# Fitting a minibinder to a Clostridium XRE regulator

A leucine on one of the target's helices lies where the two helices of our starting binder meet it, with more hydrophobic side chains and a few polar ones nearby. The target is an XRE family transcriptional regulator from an unclassified Clostridium, possibly just one domain of it, and the minibinder has 81 residues. All structures and binding effects here are computed estimates that would need testing in the lab.

Target: MNESIIKKQVGARIKKYRQINKFTQFKLGELIDINQRQIALIESGKSYPSLSTLLKMTEVFKCNLSDLFADDLQLDEMQLKQKLKDMIENVDYENCKRLYGVIKNFINI

Starting binder: SEEEEEALAIRLMLQLLREIVQKAGKALEALKKAKGDKKAQRKAKKIIAKALKIDKKLMDADKKGEVTPKLVRKLAKLLSQ

Folding the sequences together gives this model.
């Protein structure tokens, strides 16, 4: 596996979570005590973040380390189906009804 | 050759960085699930602390240009303990 690709995938995931949380690179840097330039290098895939940095990011983004690492992109069909099943098990009845409607429309059932 | 050894060291280093994150991530999830189980909590915290220490040693060595295949294999062995 090419190491440059891994850095770019991790960086893209970090940028995605930063943008979802509506943080600028400067704001994220303030929250985890890293300068903005280092965040830009991490997000572009030019620098690999330390484990300490990744842990701080998971707390700020309220996500798991696996969400920042690109493991989900390499799931086969059975593994992906299993993860979807696990997600549904923790959804209450009202949200299950909404999710069912969305899925039904997406797959034209 | 020296060039082949350097390339191997870089490849092994990146593999170890991935393993560090995977092991710390599994331990962090175990810690979150171990609510009320002090023994399981201590076990998970020790794994995370070791992963942090090994990550720091590897990244410090990388900054100094001192990463070798021997160093990476030693750190990988320590991580698996």

Mutations are always in the binder. Each design is compared with the parent, meaning the best design so far.

## 1. L17N

Problem: L17, on the binder's first helix, packs against target Y48. What verdict would you give L17N for binding?

Solution: Neutral; predicted binding is about flat. N17 only grazes Y48, and binder R18 loses its contact with target F69. The leucine's packing seems dispensable, but the parent stays.

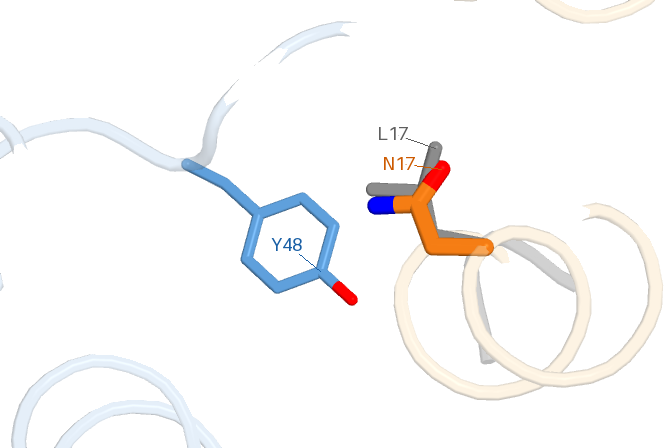
L17N near target Y48, with the old side chain gray, the new one orange and target residues blue. Dashes in these pictures mark polar contacts in a single prediction; the discussion ignores those that don't recur across predictions.

## 2. L17V and D55K

Problem: L17 rests on target Y48. D55, on the second helix, packs against target L51 and hydrogen-bonds to its backbone. Would L17V with D55K tighten or loosen the grip?

Solution: Loosen it, the prediction says, and no reliable pose emerges. Lysine cannot accept a hydrogen bond as aspartate does, which may matter, though the two mutations are not separated.

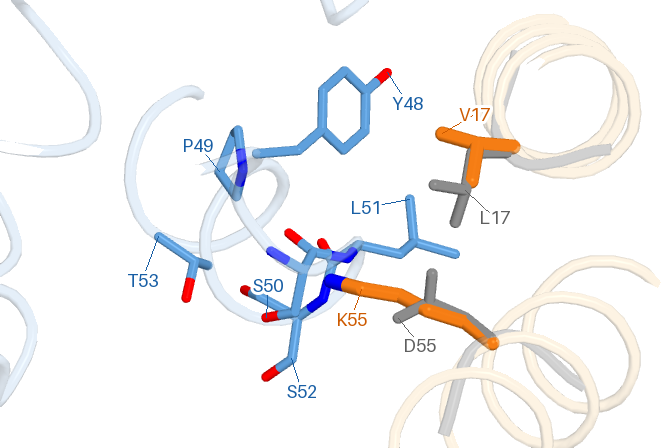
D55K and L17V laid onto the parent's pose, near target Y48, S50, L51 and S52.

## 3. L14A and L52Y

Problem: Binder L14 touches target E3, while binder L52 lies against target L51, S52 and L55. Is L14A with L52Y a gain, a loss or neutral?

Solution: A predicted loss, with the binder's placement uncertain. Alanine may give up useful packing, or tyrosine may crowd a spot that fits leucine.

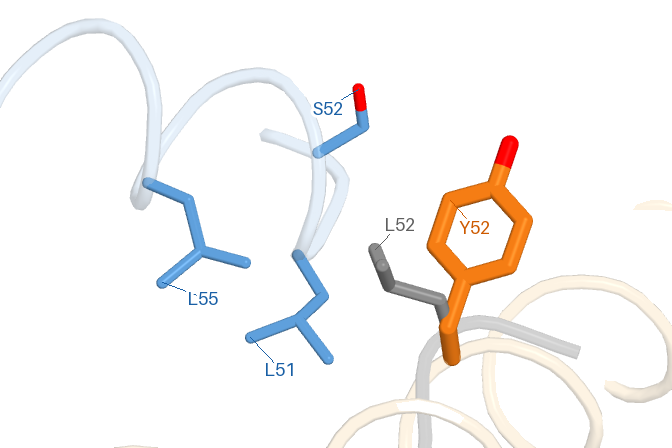
L52Y beside target L51, S52 and L55.

## 4. D55T

Problem: D55 holds the backbone of target L51. What is your verdict on D55T alone?

Solution: Unfavourable; predicted binding goes down, and the model settles on no convincing pose. Threonine is polar too, but its branched, uncharged side chain probably cannot reproduce the aspartate's hydrogen bond geometry.

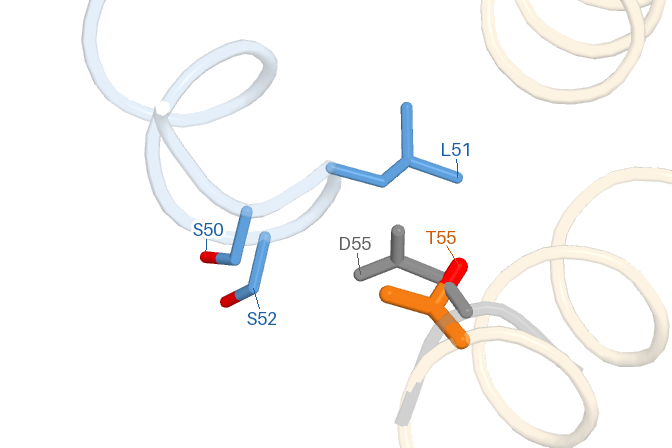
D55T laid onto the parent's pose, beside target S50, L51 and S52.

## 5. A24F

Problem: A24, on the first helix, packs against target L51. Would A24F tighten or loosen the grip?

Solution: It is expected to loosen it, and no dependable pose is found. Where a methyl group already reaches the target, an aromatic ring likely has no room.

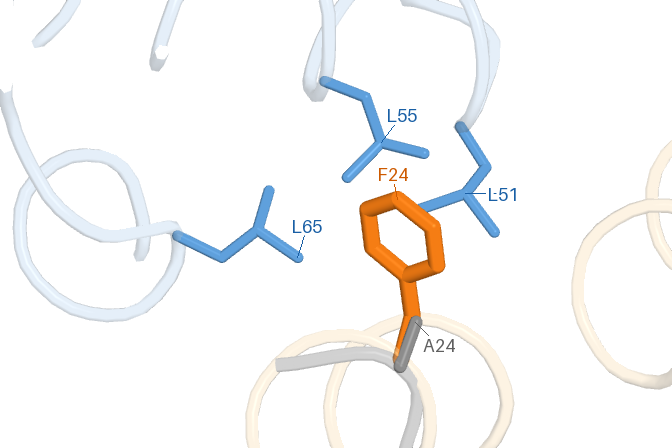
A24F laid onto the parent's pose, among target L51, L55 and L65.

## 6. G25L and A51K

Problem: Binder G25 just brushes target L65, and binder A51 is at the fringe of target L51. Label G25L with A51K as gain, loss or neutral.

Solution: Loss, by prediction, without a trustworthy pose. Both mutations add bulk, and lysine brings a charge toward a hydrophobic side chain. Either could be responsible.

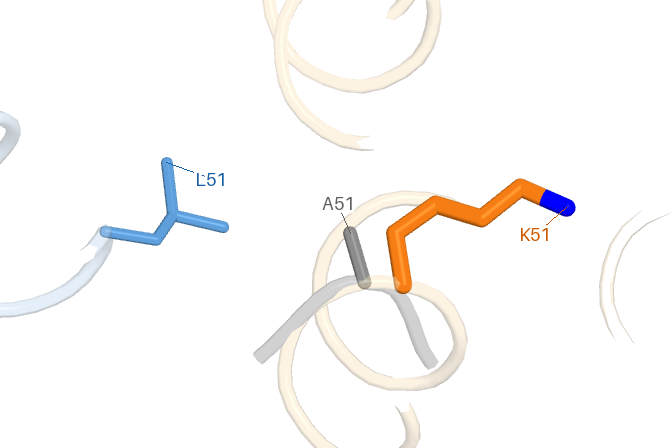
A51K laid onto the parent's pose, next to target L51.

## 7. A24I and E29R

Problem: A24 sits against target L51, and E29 makes slight contact with target N64. How would you judge A24I with E29R?

Solution: Unfavourable; computed binding falls and the pose is unresolved. Crowding at position 24 would agree with A24F, but the charge reversal at 29 could also contribute.

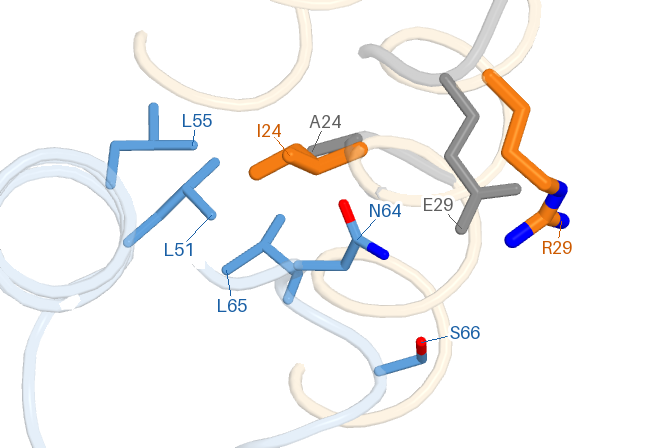
A24I and E29R laid onto the parent's pose, near target L51, L55, N64 and L65.

## 8. G25E

Problem: G25 has no side chain and hardly meets target L65. Would G25E tighten or loosen the grip?

Solution: Neither, the model suggests. E25 packs against target L65 and S66 and hydrogen-bonds to the backbone and side chain of S66. The cost of pulling a carboxylate away from water may cancel these additions. The parent is unchanged.

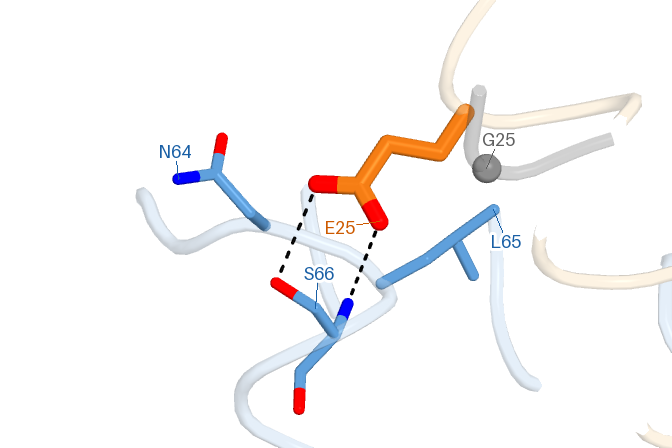
G25E beside target N64, L65 and S66.

## 9. L28Q

Problem: L28, on the first helix, only skims target L55. Is L28Q a gain, a loss or neutral?

Solution: A large predicted gain. Q28 hydrogen-bonds to target T58. The leucine was doing little packing, and an amide that reaches a hydroxyl partner plausibly suits this edge of the hydrophobic patch better. L28Q is carried forward in the new parent.

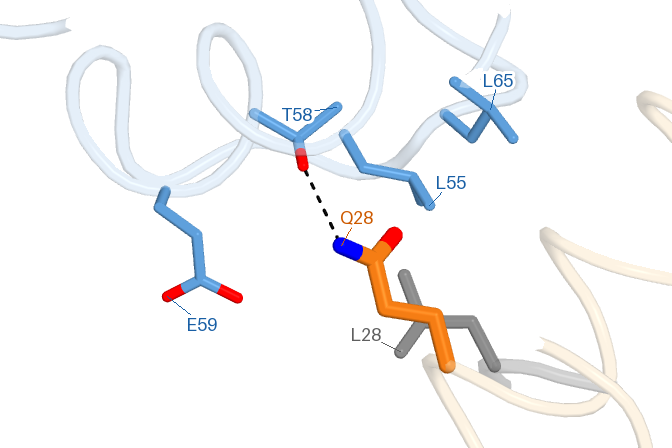
L28Q among target L55, T58, E59 and L65.

## 10. I20K

Problem: I20, on the first helix, packs against target L51. What verdict does I20K get?

Solution: Strongly unfavourable; predicted binding drops sharply. K20 makes no lasting contact with the target. The charged side chain probably prefers water, depriving L51 of a hydrophobic partner.

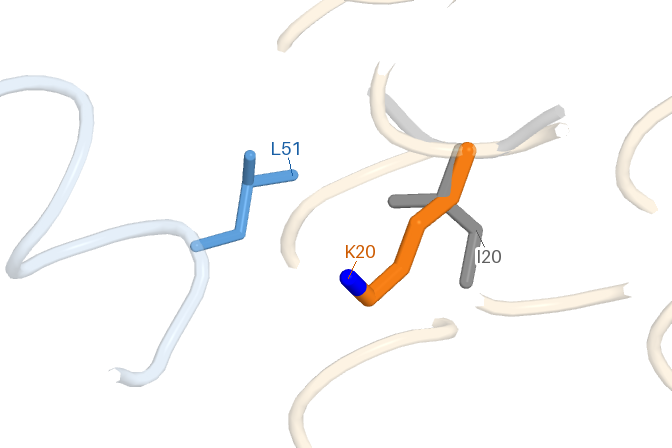
I20K next to target L51.

## 11. M13K and V21I

Problem: M13 barely reaches target E3, and V21 packs against target L65 and F69. Would M13K with V21I tighten or loosen the grip?

Solution: Tighten it, according to the model. K13 forms a salt bridge with E3, while I21 keeps the valine's partners and may fill the space more fully. This design cannot divide the credit. Both mutations join the parent.

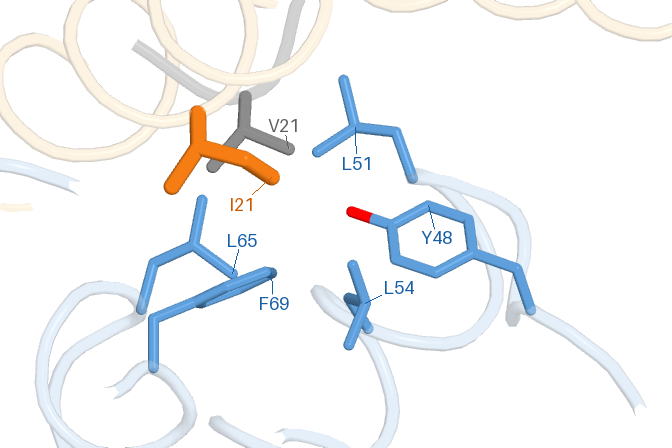
V21I among target Y48, L51, L54, L65 and F69.

## 12. A24F

Problem: In a parent now carrying K13, I21 and Q28, A24 still touches target L51. Label A24F here as gain, loss or neutral.

Solution: A large predicted loss, again with no credible pose. The improvements elsewhere apparently make no extra room for a ring.

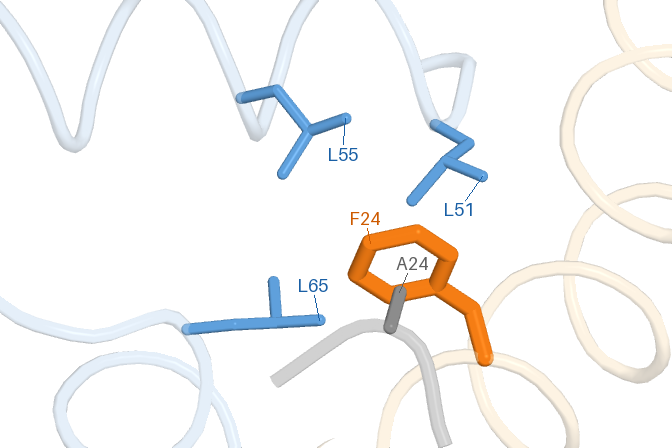
A24F with target L51, L55 and L65.

## 13. K13G

Problem: K13 forms a salt bridge with target E3. What is your verdict on K13G?

Solution: Unfavourable; expected binding goes down. G13 has no stable target contact, and although binder R18 picks up target Q74 and the backbone of L75, that does not compensate. This supports a role for the salt bridge, though glycine may also weaken the helix.

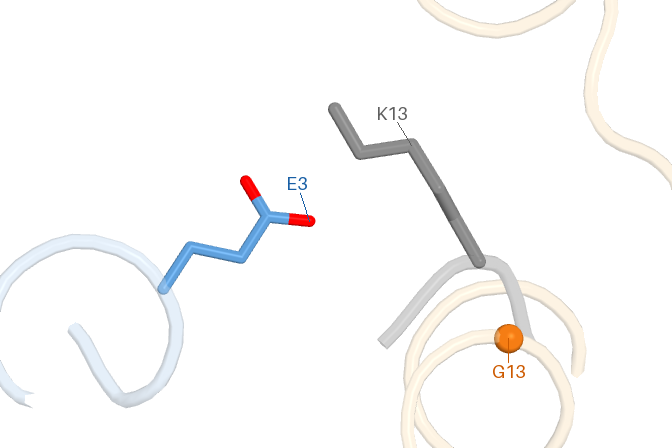
K13G near target E3.

## 14. E29D and D55E

Problem: In this parent, E29 packs against target N64, and D55 packs against target L51 and bonds to its backbone. Would E29D with D55E tighten or loosen the grip?

Solution: Loosen it considerably, in the prediction, although both keep their charge. The shorter D29 scarcely reaches N64. E55 retains the contacts with L51, but binder M59 loses target Y48. Either change in length could be to blame.

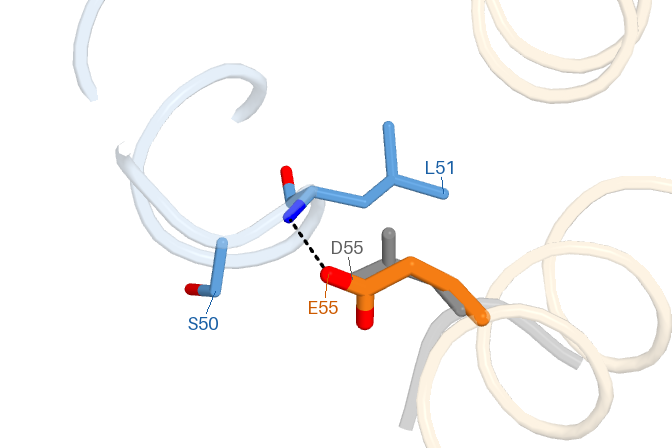
D55E beside target S50 and L51.

## 15. D55E

Problem: D55 has the same hold on target L51. Is D55E by itself a gain, a loss or neutral?

Solution: A large predicted loss, so E29D is not needed to explain the previous result. E55 again keeps the hydrogen bond and packing, while M59 leaves Y48. The contacts do not fully explain the drop; perhaps the extra methylene preserves the bond only by straining the fit.

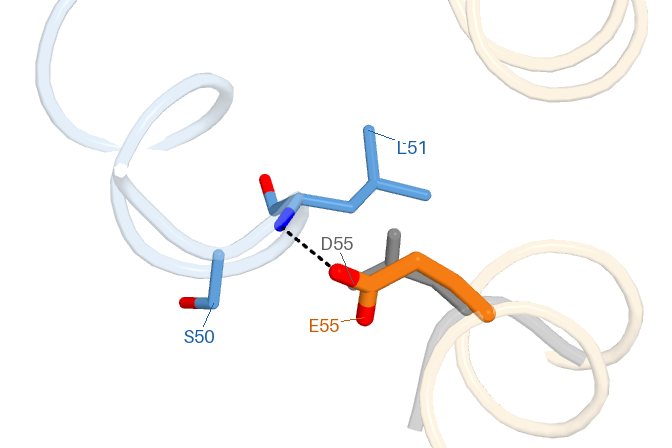
D55E on its own, beside target S50 and L51.

## 16. M59L

Problem: M59, on the second helix, packs against target Y48. How would you judge M59L?

Solution: Neutral; computed binding hardly moves. L59 packs against target S50 instead. Losing Y48 therefore seems tolerable, and is unlikely to be the whole trouble with D55E. The parent keeps methionine.

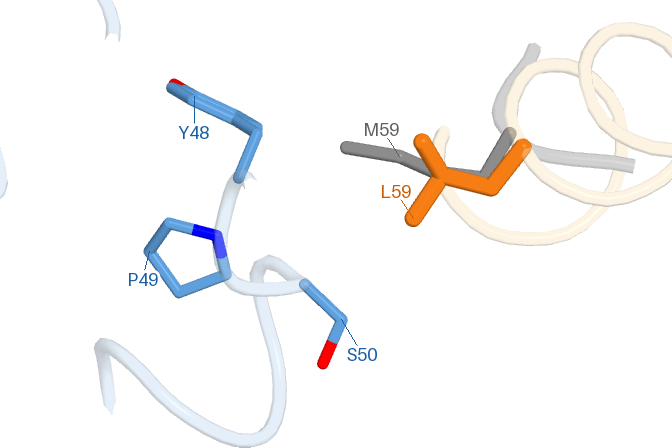
M59L near target Y48, P49 and S50.

## 17. L17N

Problem: In the current parent, L17 only grazes target Y48. Would L17N tighten or loosen the grip here?

Solution: Tighten it, the model predicts. N17 also barely meets Y48, and binder M59 loses that tyrosine, so the contacts do not explain the gain. A mutation that was neutral in the starting design can evidently help in another background. L17N joins the parent.

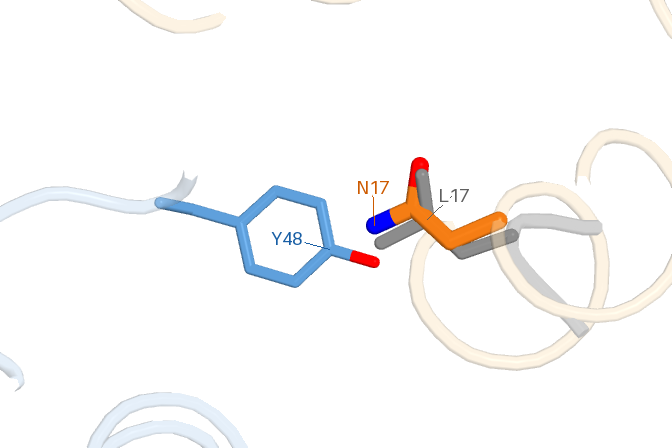
L17N in the updated binder, near target Y48.

## 18. I48F and M59F

Problem: On the binder's second helix, I48 brushes target L55, and M59 now packs against target S50. Label I48F with M59F as gain, loss or neutral.

Solution: A large predicted loss. F48 packs against L55, F59 stays on S50, and Q28 adds a hydrogen bond to the backbone of target L65. However, binder L52 loses L55. The rings may displace better-fitting packing, though neither is tested alone.

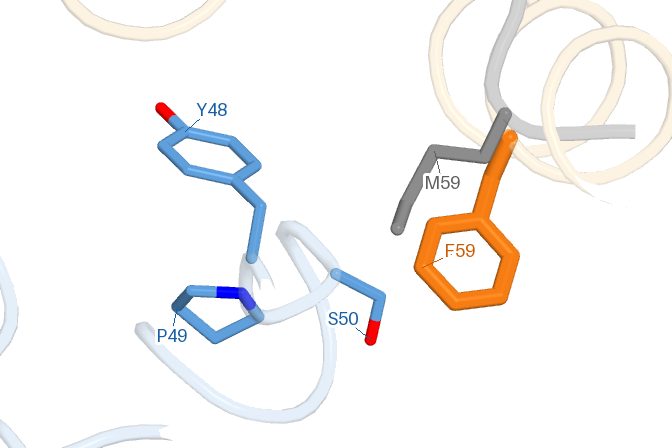
M59F near target Y48, P49 and S50.

## What this target wants

The best binder is design 17, carrying M13K, L17N, V21I and L28Q. It is predicted to bind far better than the start, with a confidently modelled interface.

Final binder: SEEEEEALAIRLKLQLNREIIQKAGKAQEALKKAKGDKKAQRKAKKIIAKALKIDKKLMDADKKGEVTPKLVRKLAKLLSQ

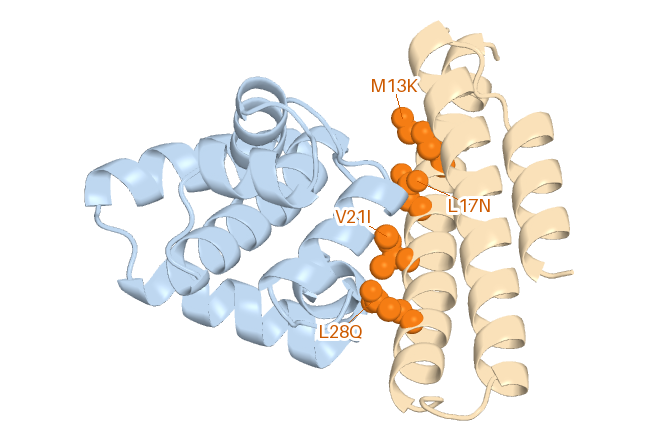
The final complex, with the target pale blue, the binder pale orange and the side chains that differ from the start as orange spheres.

The predictions favor a close hydrophobic fit around target L51, supplied by binder I20, A24 and L52. Position 20 appears to need a nonpolar side chain and position 24 a small one. Nearby, I21 covers target L65 and F69, and L14 lies against target E3 and I6. At position 55, aspartate is preferred for the hydrogen bond to the L51 backbone, over both threonine and the similarly charged glutamate.

Around that core, the predictions favor polar side chains with matching partners: glutamine at 28 for target T58, and lysine at 13 for target E3. Binder E29 and K32 also hydrogen-bond to target N64, though their separate value is untested. Position 17 can be polar, position 59 accepts methionine or leucine, and packing on target Y48 appears optional.

The computed results argue against a ring at 24, a lysine at 20, a glycine at 13 and paired phenylalanines at 48 and 59. They also caution against adding contacts for their own sake, since a side chain can touch more of this target without improving predicted binding.